# Reading the interface between a nanobody and Pcc1

The target was Pcc1 from the TACK group of archaea, a protein annotated as a transcription factor. The sequence used may represent a single domain.

Target sequence: MNYGARIEINFIDDRYAKLVYASLSPDMNFKYETLAASIMLDGNRVICRIDSEDMSKLKGVLNSLLRLLKVISDLSVV

The binder was a nanobody (VHH) of 114 residues, numbered here sequentially along the chain instead of by an antibody scheme.

Starting nanobody: QVQLVESGGGLVQVGGSLRLSCVVSGSGVSFGRTGWYRQAPGKRREMVADILAAGYPFYAGSVKGRFTISRDNAKKTSYLQMNNVKPEDTGVYYCRLVSLGDYWGQGTQVTVSS

Computed backbone of the complex, before any changes:
Amino acid sequence: MNYGARIEINFIDDRYAKLVYASLSPDMNFKYETLAASIMLDGNRVICRIDSEDMSKLKGVLNSLLRLLKVISDLSVV
Amino acid sequence: QVQLVESGGGLVQVGGSLRLSCVVSGSGVSFGRTGWYRQAPGKRREMVADILAAGYPFYAGSVKGRFTISRDNAKKTSYLQMNNVKPEDTGVYYCRLVSLGDYWGQGTQVTVSS
Repeated sequence: MNYGARIEINFIDDRYAKLVYASLSPDMNFKYETLAASIMLDGNRVICRIDSEDMSKLKGVLNSLLRLLKVISDLSVV
Repeated sequence: QVQLVESGGGLVQVGGSLRLSCVVSGSGVSFGRTGWYRQAPGKRREMVADILAAGYPFYAGSVKGRFTISRDNAKKTSYLQMNNVKPEDTGVYYCRLVSLGDYWGQGTQVTVSS
């Protein structure tokens, strides 16, 4: 694919990283011919990768990820 | 128990329109990413359209510009608007929900006739 992005999010707390990973996984785990997303948990790190044929699709999935992260952050009061 | 119920399938003429609905019900399930898949006789099930929980839609090349996927979060419902249908759109259409689990509906038949 022509374009890629890798997003690494580091957390102080491994348990919170697991929560974020689980919350993002439904939207960040798919593989289609022209667009793919994957998510990985590595201790306190959540690593997302987006691969796309064009920049518009890459931007669309990236913006969706950022919106979900904002929602998770807003709900996290512990 | 999670249940996905598709509706709106049936017979449609070439060039016509049809709207499929998928209602998600059941306690303890979030309304996550949804997709529509189809299977023609003798072929593998293929992705038609997908919509992320955050609302970003994605389409197979064969339906782009003709089909529109959408979602209503309040009703936990995913829609597939099928416009300008072609004979190759004939098949069983399945709704898919990806949440903490992976769930499939029973399917609804779409038949395109000339």

The site on Pcc1 combined a helical stretch carrying Pro26 and Asp27, the loop residue Asn29, strand residues Phe30, Tyr32 and Leu35, and a helical face running from Ser56 to Leu68. Every structure and binding outcome here came from computation, and nothing was measured. Each round made a change to the current lead, meaning the best design up to then, and compared the two.

## CDR1 and the target's strand

Round 1 assessed the Arg33Phe variant, whose predicted binding was far weaker than that of the current lead, the starting design. The binder's Arg33 had hydrogen-bonded to the target's Tyr32 and to the backbone of Pro26 and Asn29, while resting against Phe30. With phenylalanine, no reliable pose emerged. A phenyl ring can pack but cannot donate hydrogen bonds, so the lost polar links were the likely cause.

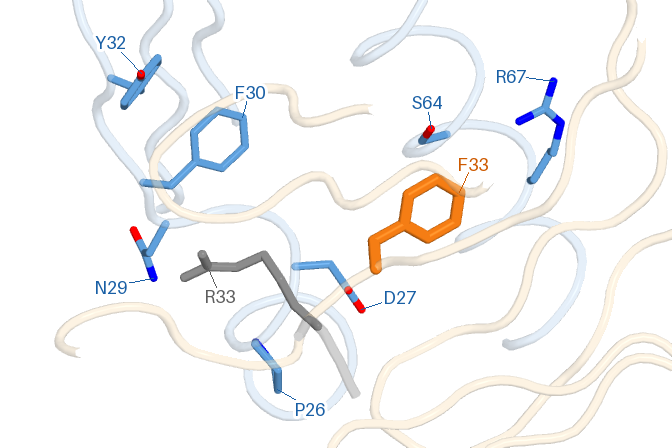
Arg33Phe near the target's Pro26, Asn29, Phe30 and Tyr32, with the old side chain gray, the new one orange and target residues blue. Only one of the repeated predictions is pictured each time, with dashes for its possible hydrogen bonds; a bond that most other predictions lack is treated as absent in the text.

## CDR2 across the helices and strand

In round 2, Tyr56Ser was predicted to be highly detrimental to binding. The binder's Tyr56 had lain against the target's Gly60 and Val61, and the serine variant could not be placed with confidence. Glycine leaves an open patch on a helix that a broad ring can cover. Serine kept a hydroxyl but was probably too short to reach that patch.

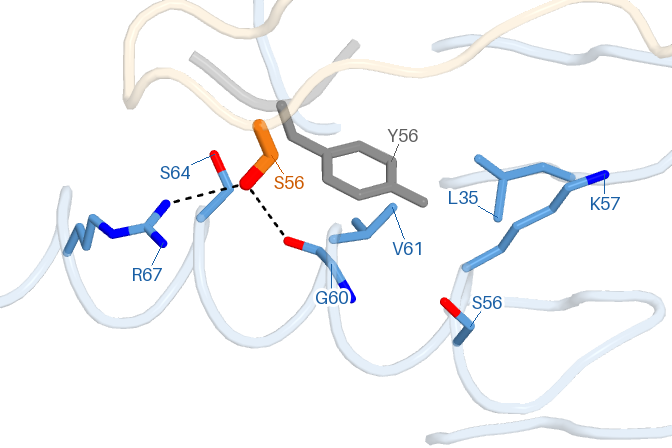
Tyr56Ser beside the target's Lys57, Gly60, Val61 and Ser64.

Once Ala53Gly was made in round 3, the modelled grip was about as tight as the current lead's. Both alanine and glycine hydrogen-bonded to the target's Asp27 through their own backbone, which suggested that the methyl group added little. With no gain, the change was not kept.

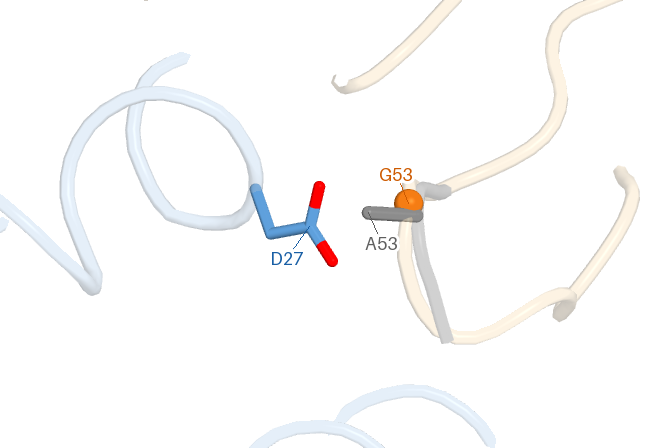
Ala53Gly next to the target's Asp27.

In round 4's Leu52Lys variant, the predicted interaction was preserved. The binder's Leu52 had leaned on the target's Asp27, whereas lysine hydrogen-bonded to the backbone of Pro26 and touched Phe30.

The pose also shifted. The binder's Ser30 met the target's Val71, Ala53 packed against Asp27, and Arg33 gained a backbone hydrogen bond to Asp27. However, Arg33 lost its bonds to the Pro26 and Asn29 backbone, and the binder's Met47 left the target's Tyr32. Gains and losses apparently cancelled, and leucine stayed.

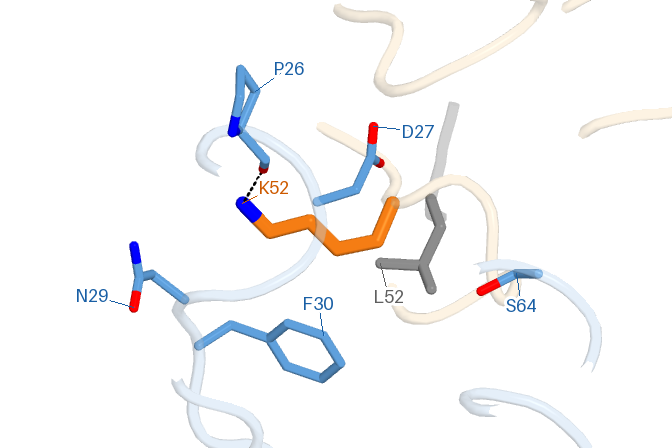
Leu52Lys among the target's Pro26, Asp27, Asn29 and Phe30.

With Asp50Val applied in round 5, predicted binding was reduced. The binder's Asp50 had both touched and hydrogen-bonded to the target's Tyr32, and valine gave no dependable pose. A carboxylate is a good acceptor for a tyrosine hydroxyl, a role that valine's hydrocarbon side chain presumably left unfilled.

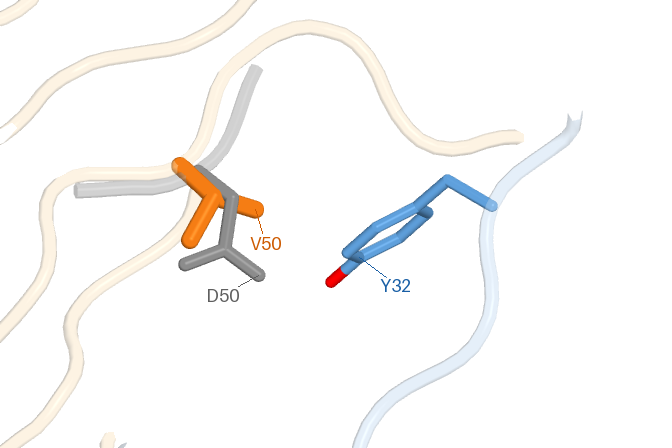
Asp50Val facing the target's Tyr32.

Round 6 examined Leu52Asn, whose computed binding was weaker than the current lead's. Leucine's contact with the target's Asp27 gave way to an uncertain placement of the binder. Since lysine had been tolerated here, polarity alone was a poor explanation. Leucine and lysine both offer a sizeable hydrocarbon surface, which the short, polar asparagine may have been unable to replace.

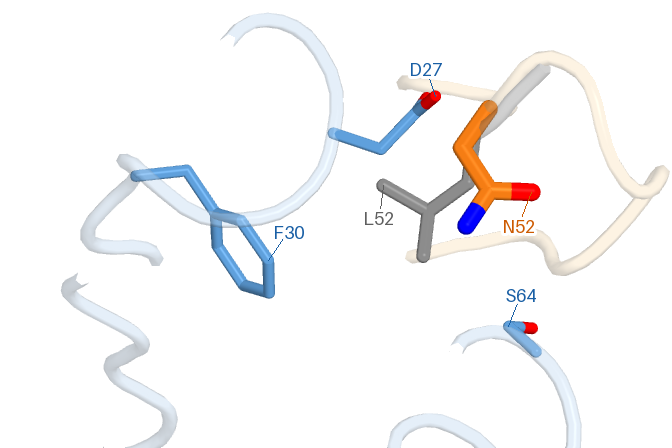
Leu52Asn near the target's Asp27, Phe30 and Ser64.

In round 7, Pro57Ala was predicted to be beneficial for binding, and the variant became the current lead. Neither proline nor alanine at this binder position touched the target steadily, so direct contacts did not explain the gain. Proline restricts the backbone, and removing it may have let the neighbouring Tyr56 and Phe58 settle differently.

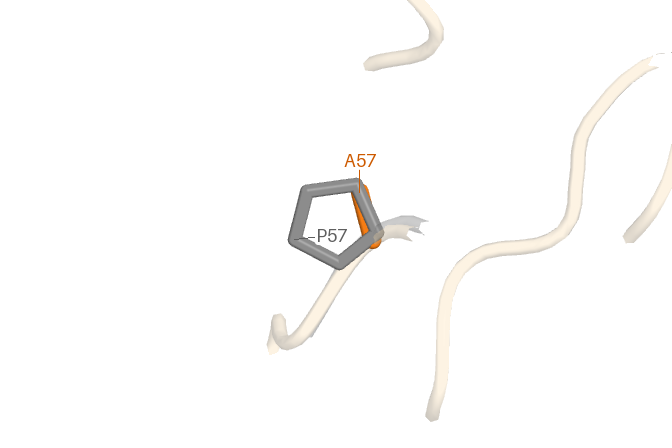
Pro57Ala, with no target residue near enough to be drawn.

Once Phe58Leu was made in round 8, the binder was expected to hold the target more loosely than the current lead did. In that lead, the binder's Phe58 sat against the target's Phe30, Tyr32 and Leu35. Leucine reached the same hydrophobic patch, but the binder's Arg33 lost its contact with Phe30. That loss, or a less snug fit by leucine, may have accounted for the decline.

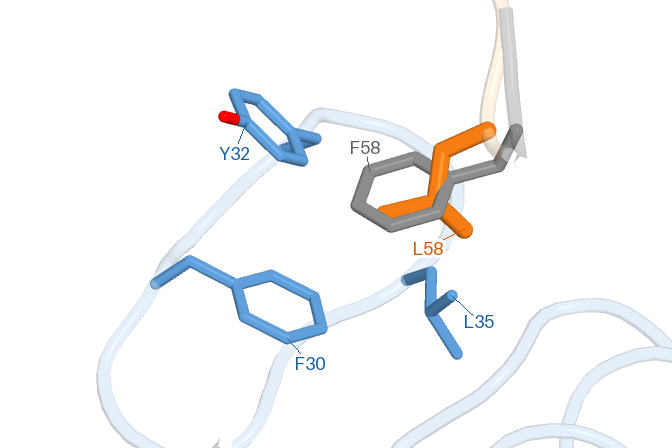
Phe58Leu against the target's Phe30, Tyr32 and Leu35.

In round 9's Tyr56Glu variant, the modelled interaction was greatly weakened. The binder's ring no longer covered the target's Gly60 and Val61, and no convincing pose was found. Glutamate reaches further than serine, but a charged group is costly to bury against a nonpolar patch, and the target's nearby Lys57 evidently offered no rescue.

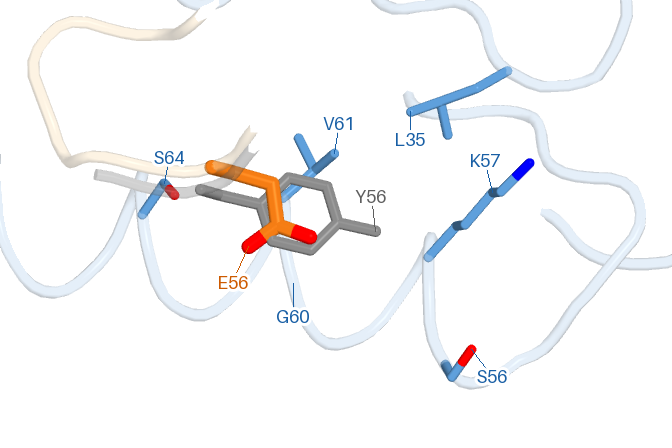
Tyr56Glu near the target's Lys57, Gly60 and Val61.

With Phe58Tyr applied in round 10, predicted binding was reduced. The binder's new tyrosine kept phenylalanine's contacts with the target's Tyr32 and Leu35, touched Lys57 instead of Phe30, and hydrogen-bonded to both the side chain and backbone of Thr34. New hydrogen bonds need not help, because the groups involved must first give up water. That cost and the departure from Phe30 may have outweighed them.

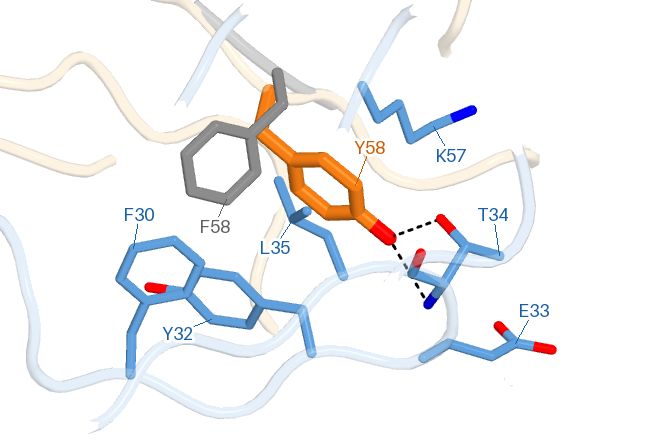
Phe58Tyr among the target's Phe30, Tyr32, Thr34, Leu35 and Lys57.

Round 11 assessed Ala54Leu, whose computed binding was stronger than the current lead's. The binder's Ala54 had touched the target's Ser64 and Leu68. Leucine kept Leu68, exchanged Ser64 for Arg67, and formed a hydrogen bond from its own backbone to Arg67. The larger side chain probably buried more nonpolar surface against Leu68 and the hydrocarbon stem of the arginine. The current lead now carried Ala54Leu/Pro57Ala.

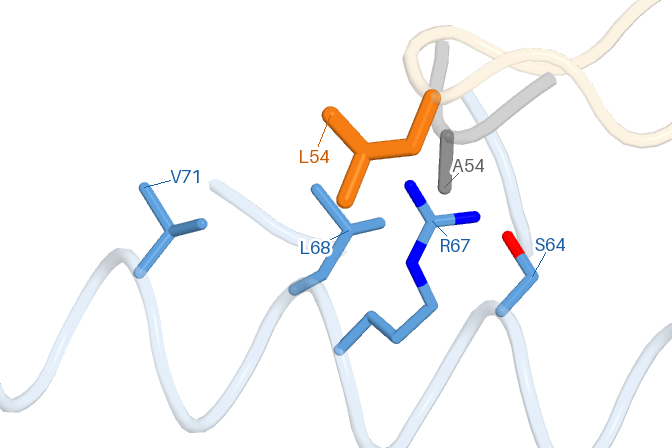
Ala54Leu beside the target's Ser64, Arg67, Leu68 and Val71.

In round 12, Tyr56His was predicted to be strongly detrimental to binding. Whereas the binder's tyrosine had rested on the target's Gly60 and Val61, histidine yielded no trustworthy pose. Its ring is aromatic but smaller and more polar, so a flat side chain alone seemed insufficient.

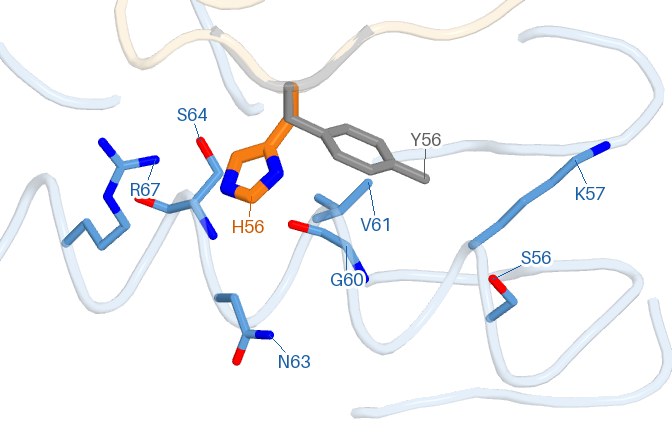
Tyr56His, with the variant laid onto the earlier design's pose, near the target's Gly60, Val61 and Ser64.

Once Tyr56Phe was made in round 13, the modelled grip was far looser than the current lead's. Only a hydroxyl had been removed, yet the binder no longer settled confidently on the target. Tyrosine had shown packing against the target's Gly60 and Val61 but no hydrogen bond, so its contacts did not explain the drop. The full length of tyrosine, polar tip included, appeared to matter.

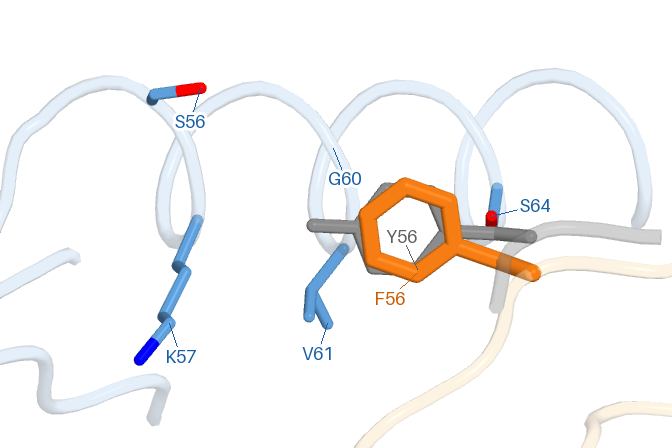
Tyr56Phe over the target's Gly60, Val61 and Ser64.

## CDR3 and the target's Pro26

In round 14's Val98Ile variant, the predicted interaction was sharply weakened. The binder's Val98 had nestled against the target's Pro26, while isoleucine left the pose unresolved. Both are hydrophobic and branch at the beta carbon, and they differ by just one carbon. The space beside the rigid proline ring may have been too tight for that addition.

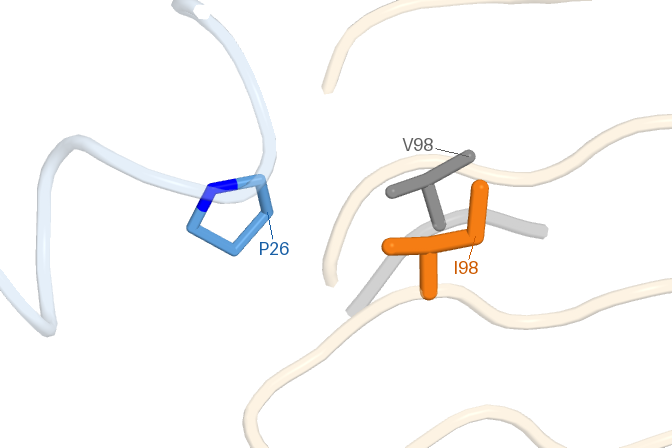
Val98Ile next to the target's Pro26.

## The aromatic positions of CDR2

With Tyr56Val applied in round 15, predicted binding was greatly reduced. The binder lost the ring that had covered the target's Gly60 and Val61, and no credible pose remained. Valine is nonpolar but short, and like serine, glutamate, histidine and phenylalanine, it apparently could not reproduce tyrosine's combination of shape and chemistry.

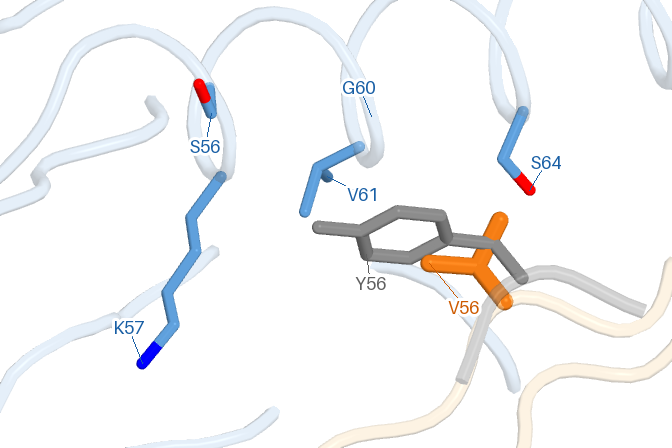
Tyr56Val near the target's Lys57, Gly60 and Val61.

Round 16 assessed Phe58Ile, whose predicted binding was far stronger than the current lead's, and the change was kept. The binder's isoleucine touched the target's Phe30, Tyr32 and Leu35, just as phenylalanine and leucine had, so those partners alone did not explain the gain. Isoleucine branches closer to the backbone than leucine and may have fitted the patch better than either leucine or an aromatic ring. Unlike leucine, it also left the binder's Arg33 in contact with Phe30.

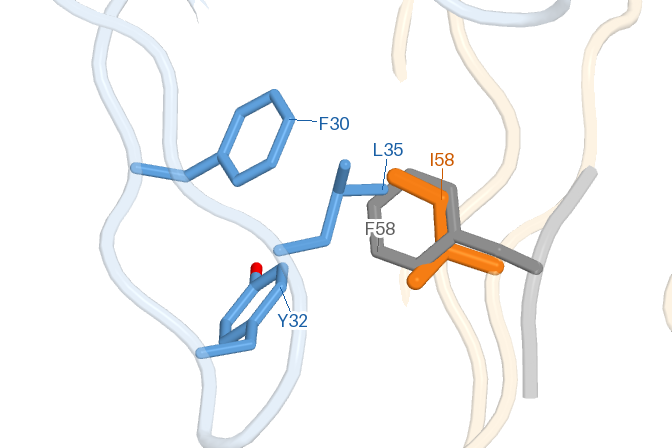
Phe58Ile against the target's Phe30, Tyr32 and Leu35.

## The whole interface

The best design overall carried Ala54Leu/Pro57Ala/Phe58Ile, all in CDR2. It was predicted to bind far better than the starting nanobody, and its interface was modelled with confidence.

Final nanobody: QVQLVESGGGLVQVGGSLRLSCVVSGSGVSFGRTGWYRQAPGKRREMVADILALGYAIYAGSVKGRFTISRDNAKKTSYLQMNNVKPEDTGVYYCRLVSLGDYWGQGTQVTVSS

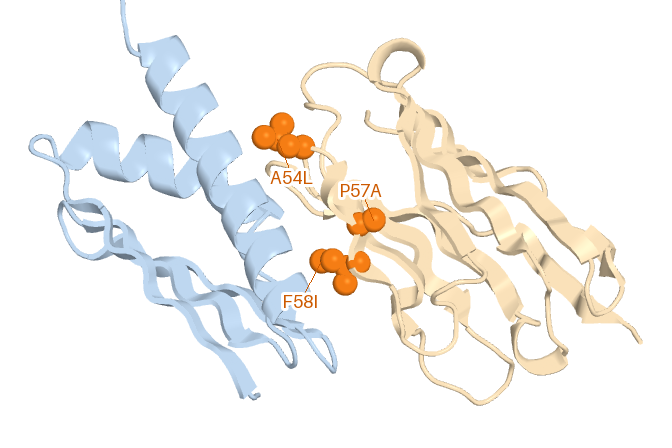
The final complex, with the target pale blue, the binder pale orange and the side chains that differ from the start shown as orange spheres.

Around the target's strand and the preceding backbone, the predictions favored hydrogen-bonding side chains: the binder's Arg33 toward Pro26, Asn29 and Tyr32, and Asp50 toward Tyr32. The nonpolar replacements tried at these positions were unfavorable. The binder's framework residues Tyr37 and Met47 also met Tyr32, but were never varied.

Elsewhere the predictions favored closely fitted packing. The target's Gly60 and Val61 called for tyrosine at binder position 56, with even phenylalanine best avoided. Its Phe30, Tyr32 and Leu35 preferred isoleucine at 58 over phenylalanine, and leucine and tyrosine fared worse still. Its Arg67 and Leu68 suited leucine at 54 better than alanine, while Pro26 favored valine at 98 over the larger isoleucine.

Near the target's Asp27, the models allowed alanine or glycine at binder position 53 and leucine or lysine at 52, where asparagine was disfavored. At position 57, which made no steady contact with the target, they favored alanine over proline.